Nanobody variants against a cyanobacterial TERF1-interacting nuclear factor 2 N-terminal domain-containing protein

Target sequence, from Cyanophyceae: MEISLLRQLWSIVESFPNHRLSSLDDSSLLRSLIDSLQSDPSFEPHHLPVVRHYILTRLPLIREISQQM

Starting nanobody (VHH): EVQLVESGGGLVQAGGSLRLFCAASGFLVEDTLMAWLRQAPGKRREWVADINSAGRLDYADSVKDRFTISRDNAKNTVSLQMNSLKPEDTAIYFCARIEIIYTPSSPYGIKTKAYWGQGTQVTVSS

The site was largely helical. The nanobody's CDR3 covered target Leu56, Thr57, Pro60 and Leu61, its CDR2 paired with target Arg58, and its framework met target Leu6, Trp10 and Glu64. All structures and binding effects here were computed rather than measured, so they may be mistaken.

Numbering is sequential along each chain and follows no antibody scheme. Every mutation was in the nanobody, and each variant was compared with the template, the best design up to that point.

The first variant had isoleucine in place of both Val29 and Leu33, tyrosine in place of Asp58 and leucine in place of Tyr108. It was predicted to impair binding. Leu33 had rested on target Thr57 and Arg58, Asp58 on target Leu6, and Tyr108 on target Ser27, Leu30, Arg52 and Leu56. No reliable binding mode emerged, leaving the new contacts unknown.

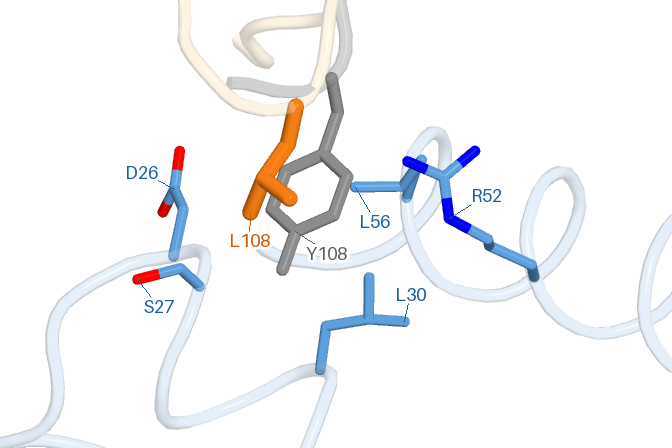
Leucine (orange) in place of Tyr108 (gray), overlaid on the template pose near target Ser27, Leu30 and Leu56 (blue). Each close-up shows one of several predicted models, with close polar atoms joined by dashes; the text follows the consensus of the predictions, so the two can differ.

Glycine in place of Asp50, leucine in place of both Ala96 and Tyr108, and alanine in place of Thr112 were computed to be strongly unfavorable. The complex became uncertain. Glycine could not have kept Asp50's salt bridge to target Arg58, one plausible cost among several.

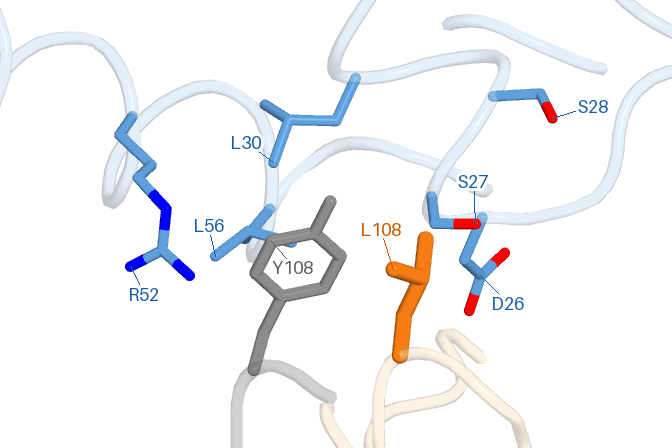
Leucine in place of Tyr108, overlaid near target Asp26, Arg52 and Leu56.

Proline in place of Ala96 with arginine in place of Thr112 was predicted to diminish binding sharply. Thr112 had sat against target Thr57 and Pro60, where a long, charged side chain may fit poorly, and proline may have distorted the base of CDR3. There was no dependable model to check either idea.

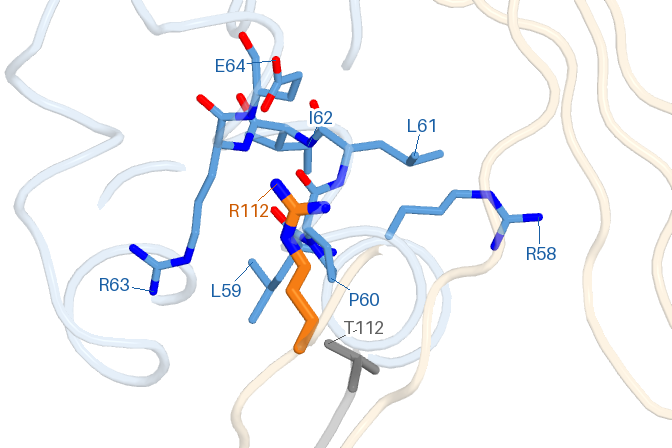
Arginine in place of Thr112, overlaid near target Pro60 and Leu61.

The next variant carried leucine in place of Asp58, phenylalanine in place of Tyr59, serine in place of Ala96 and proline in place of Ile110. It was computed to be very unfavorable and could not be placed reliably. Ile110 had leaned on target Leu56, and proline's restricted backbone may have reshaped that part of the loop.

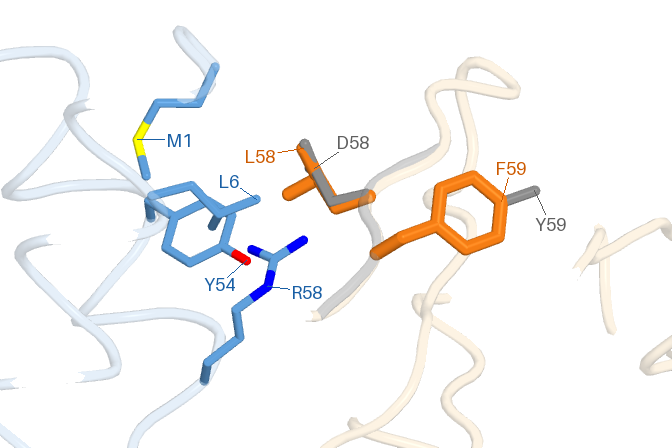
Leucine in place of Asp58 and phenylalanine in place of Tyr59, overlaid near target Leu6 and Tyr54.

Isoleucine in place of Leu33, tyrosine in place of Asp58, and leucine in place of both Tyr108 and Thr112 were predicted to impair binding severely. Much of the surface facing target Leu56 through Pro60 changed at once, and no trustworthy arrangement remained to show which mutation mattered.

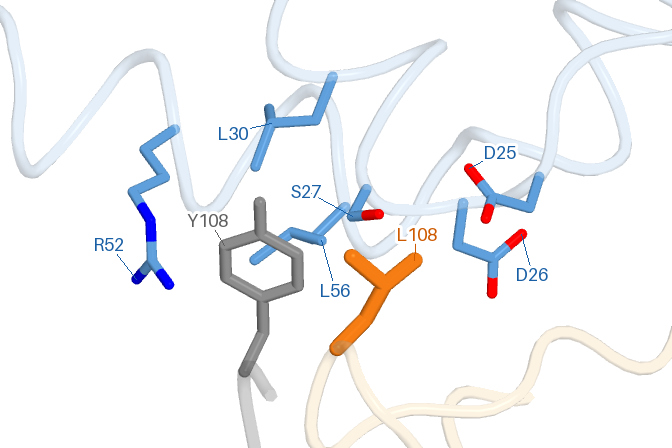
Leucine in place of Tyr108, overlaid near target Asp26, Ser27 and Leu30.

Valine in place of Ala96 with leucine in place of Ile110 was predicted to improve binding, and this became the template. Alanine had only grazed target Leu61, whereas the larger valine packed against it. Leu110 merely brushed target His53 and Leu56, a lighter contact than isoleucine had made. Neither mutation could be credited alone.

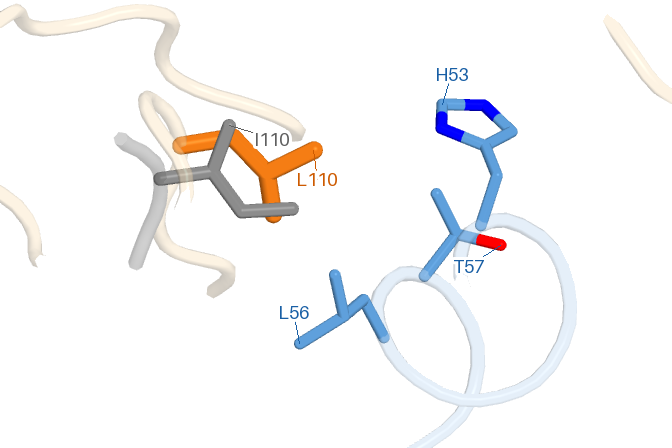
Leucine in place of Ile110, beside target His53, Leu56 and Thr57.

Asparagine in place of Arg56 plus leucine in place of Thr112 was computed to be highly unfavorable. Arg56 had scarcely reached target Met1, so disturbing Thr112's fit against target Thr57 and Pro60 seemed the likelier cause, although the new geometry was unreliable.

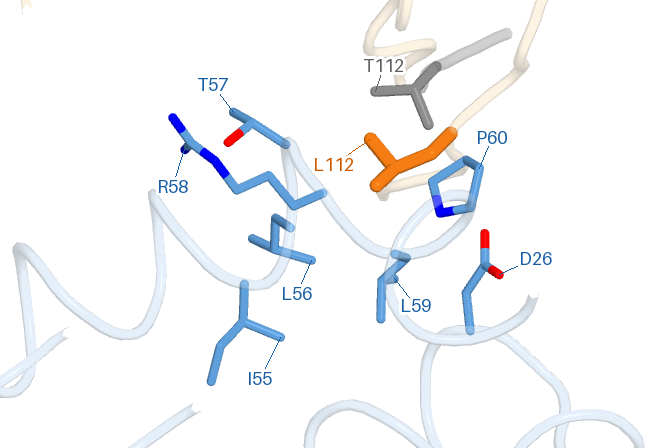
Leucine in place of Thr112, beside target Thr57 and Pro60.

With arginine in place of Leu33 and phenylalanine in place of Tyr108, the variant was predicted to diminish binding greatly. Its orientation was unresolved. Arginine could have put a positive charge next to target Arg58, while phenylalanine removed the hydroxyl from a ring that had lain on target Leu30 and Leu56.

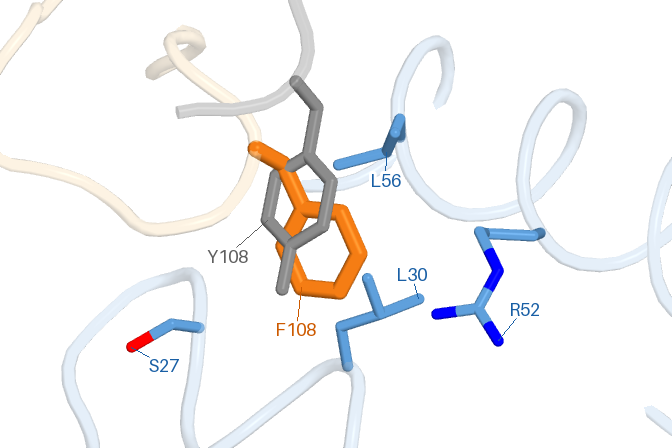
Phenylalanine in place of Tyr108, beside target Leu30 and Leu56.

Tryptophan in place of Asp50, serine in place of Tyr59, asparagine in place of Tyr108 and leucine in place of Ala114 were together predicted to impair binding heavily. No convincing complex formed. Losing the charge partner of target Arg58 probably hurt, as might adding bulk where Ala114 had met target Pro60.

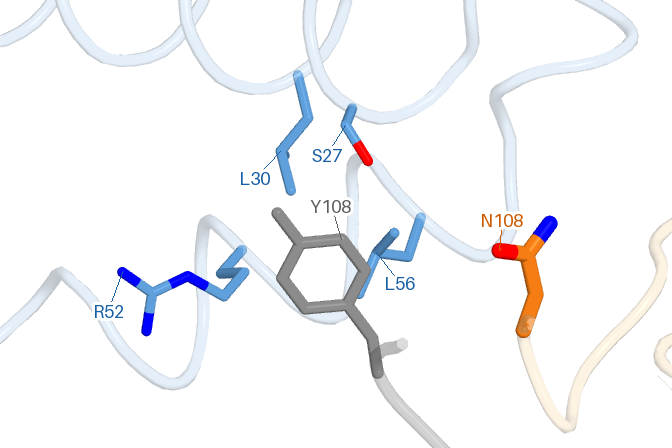
Asparagine in place of Tyr108, overlaid near target Leu30 and Leu56.

Leucine in place of both Tyr108 and Thr112 was computed to be strongly unfavorable. The tyrosine had touched target Leu30 and Leu56, and the threonine target Thr57 and Pro60. The new contacts were indeterminate, but replacing Thr112 was a recurring feature of large predicted losses.

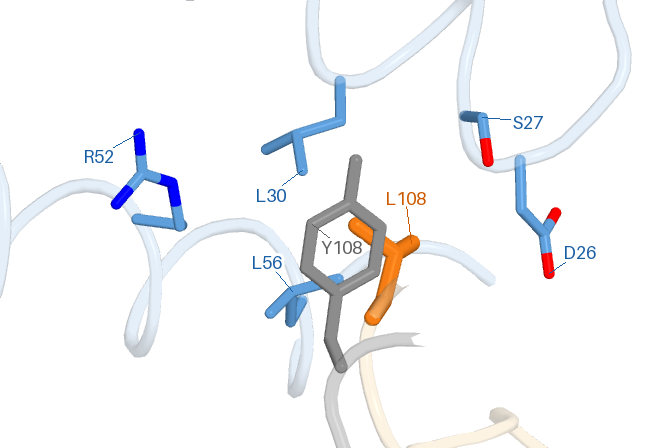
Leucine in place of Tyr108, overlaid near target Leu30, Arg52 and Leu56.

Phenylalanine in place of Ala35 with methionine in place of Arg56 was predicted to diminish binding steeply. The original residues had only skimmed target Leu61 and Met1, respectively. An aromatic ring may have overcrowded the former spot, though the model was too uncertain to tell.

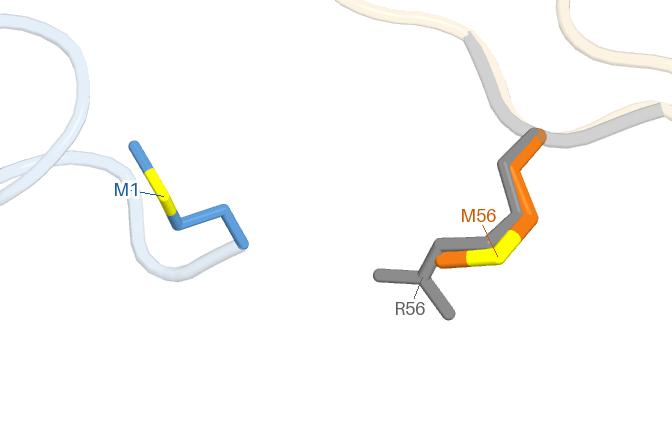
Methionine in place of Arg56, overlaid near target Met1.

Another variant combined isoleucine in place of Leu33, aspartate in place of Asn52, tyrosine in place of Asp58 and alanine in place of Val96. It was predicted to boost binding greatly and became the template, retaining Leu110. Tyr58 kept the contact with target Leu6 and added packing against target Tyr54, which also gained a hydrogen bond from the nanobody's Asp50. Asp52 brought a negative charge just within reach of target Arg58, where asparagine had made no steady contact. Ile33 stayed on target Thr57 and Arg58, now joined by the nanobody's Ile98. Aromatic packing and charge complementarity may both have helped, and the closer contact of Val96 with target Leu61 was evidently dispensable.

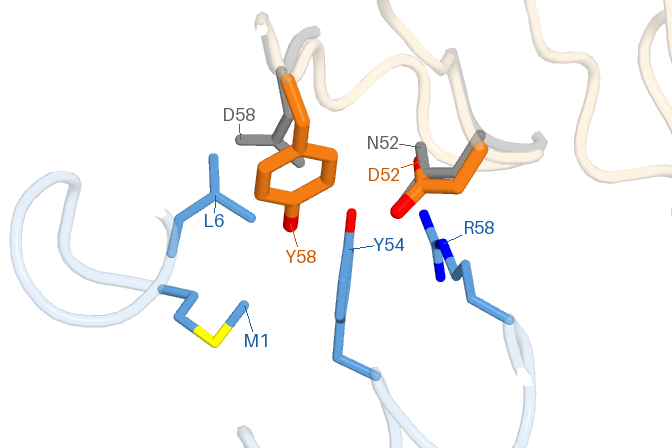
Tyrosine in place of Asp58 and aspartate in place of Asn52, beside target Leu6, Tyr54 and Arg58.

Proline in place of Ile33, leucine in place of Ala96, tyrosine in place of Ile100 and isoleucine in place of Tyr108 were computed to be very unfavorable. Leu96 reached target Leu61 and Glu64, Tyr100 hydrogen-bonded to the backbone of target Thr57, and Ile108 traded target Leu30 for Asp26. However, Pro33 lost target Arg58 and most of its hold on Thr57, while the nanobody's Ile98 left target Thr57 and Leu61. Those central losses apparently outweighed the gains.

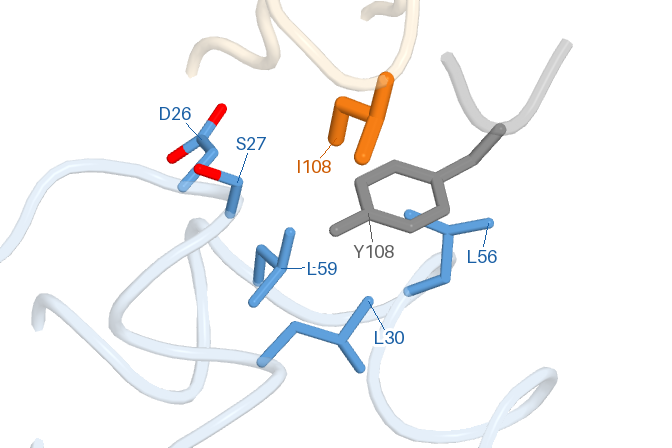
Isoleucine in place of Tyr108, beside target Asp26, Ser27 and Leu56.

Asparagine in place of Thr32 with leucine in place of Tyr108 was computed to be favorable, and both entered the template. Position 32 had no steady target contact either way. Leu108 exchanged target Ser27 and Leu30 for Asp26 while keeping Leu56. The nanobody's Leu110 now settled onto target Leu56 too, though its Ile98 lost target Thr57. A snugger loop around that target leucine may explain the gain, and the earlier losses involving Leu108 probably reflected its context.

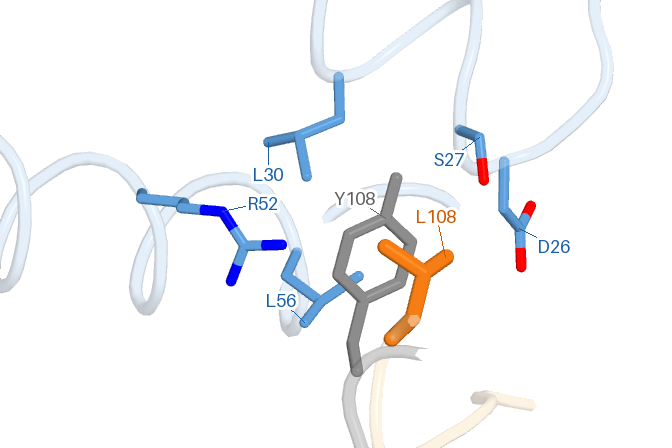
Leucine in place of Tyr108, beside target Asp26 and Leu56.

Asparagine in place of Arg56 and valine in place of Ile98 were predicted to leave binding about the same, so the template stood. Position 56 had no lasting target contact before or after. Valine kept target Leu61 and swapped Arg58 for Pro60, seemingly an even trade.

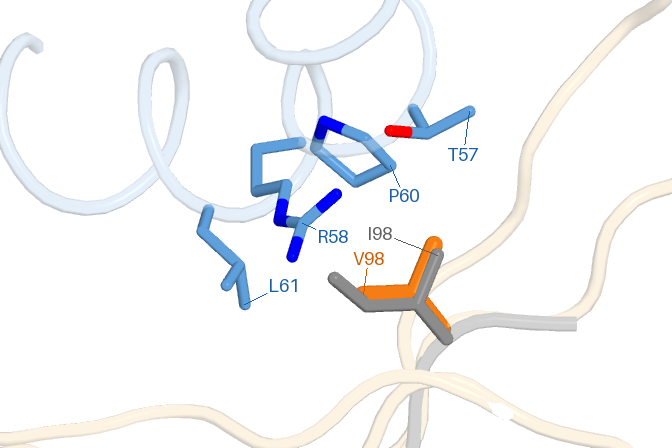
Valine in place of Ile98, beside target Arg58, Pro60 and Leu61.

A variant with asparagine in place of Asp31, valine in place of Ile33, leucine in place of Thr112 and glycine in place of Ala114 was predicted to impair binding severely. It had no credible placement. Thr112 and Ala114 had both fitted against target Pro60, and enlarging one while removing the other's side chain may have spoiled that fit.

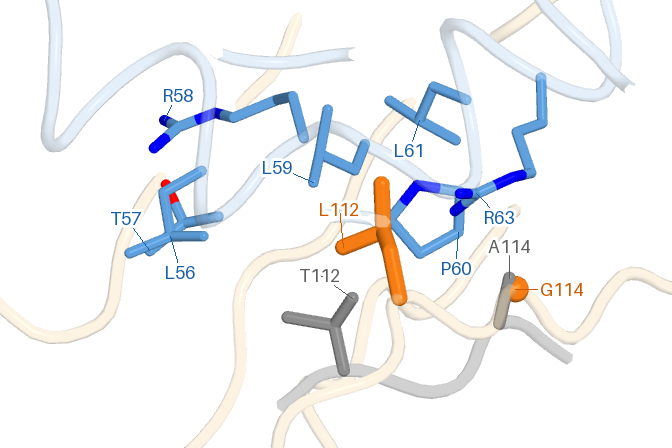
Leucine in place of Thr112 and glycine in place of Ala114, overlaid near target Thr57 and Pro60.

Glutamate in place of Asp50 with valine in place of Thr112 was computed to be highly unfavorable. Glutamate's extra length may have misaligned the bonds to target Tyr54 and Arg58, while valine kept threonine's shape but lacked its hydroxyl near target Thr57 and Pro60. The complex was too poorly defined to separate these possibilities.

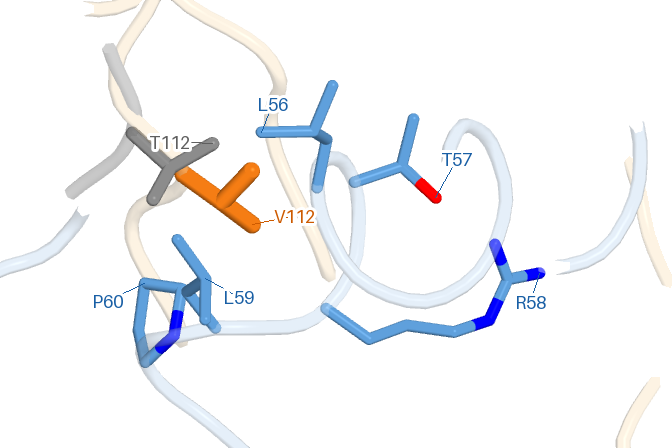
Valine in place of Thr112, beside target Thr57 and Pro60.

Threonine in place of Leu57 with valine in place of Ile98 was predicted to diminish binding. Valine again shifted from target Arg58 to Pro60. In the framework, Leu37 lost target Leu61 and Gln39 lost a hydrogen bond to target Gln68, although Lys64 gained target Ile3. Nanobody position 57 made no steady contact either way, so any effect from it was presumably indirect.

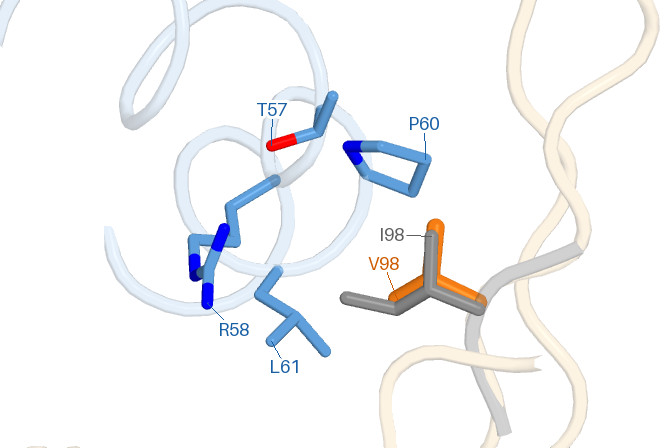
Valine in place of Ile98, beside target Thr57, Pro60 and Leu61.

The best design overall carried Asn32, Ile33, Asp52, Tyr58, Leu108 and Leu110, a combination predicted to improve binding greatly over the start, with a confidently modelled interface.

Final sequence: EVQLVESGGGLVQAGGSLRLFCAASGFLVEDNIMAWLRQAPGKRREWVADIDSAGRLYYADSVKDRFTISRDNAKNTVSLQMNSLKPEDTAIYFCARIEIIYTPSSPLGLKTKAYWGQGTQVTVSS

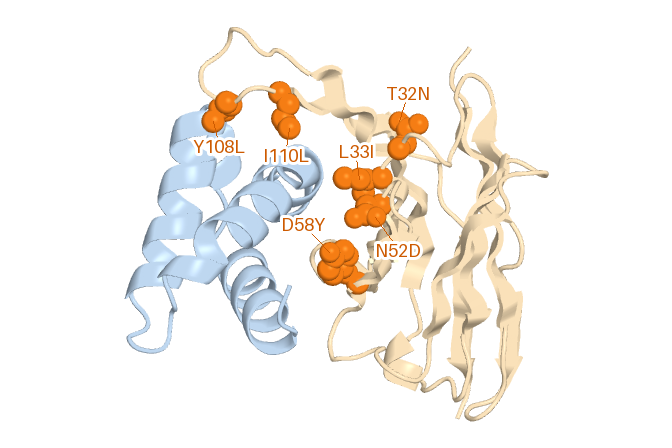
The final complex, with the target pale blue, the nanobody pale orange and side chains that differ from the start as orange spheres.

For this target, the predictions favored aliphatic side chains along the stretch from target Leu56 to Leu61, supplied by the nanobody's Ile33, Ile98, Ile100, Leu108 and Leu110. They also favored a short acid at nanobody position 50 for target Tyr54 and Arg58, and a tyrosine at position 58 against target Met1, Leu6 and Tyr54. The framework carried much of the rest: Trp47 covered target Leu6 and Trp10, Leu37 and Trp116 met target Leu61, and Arg45 and Asp61 formed salt bridges with target Glu64 and Arg7, respectively.

Beside target Pro60, the predictions favored keeping the nanobody's small Thr112 and Ala114. They argued against replacing its Asp50 or Thr112, even conservatively, putting proline at positions 33, 96 or 110, or introducing Arg33 or Phe35. Each of those mutations came with others, so these cautions remain inferences from combinations.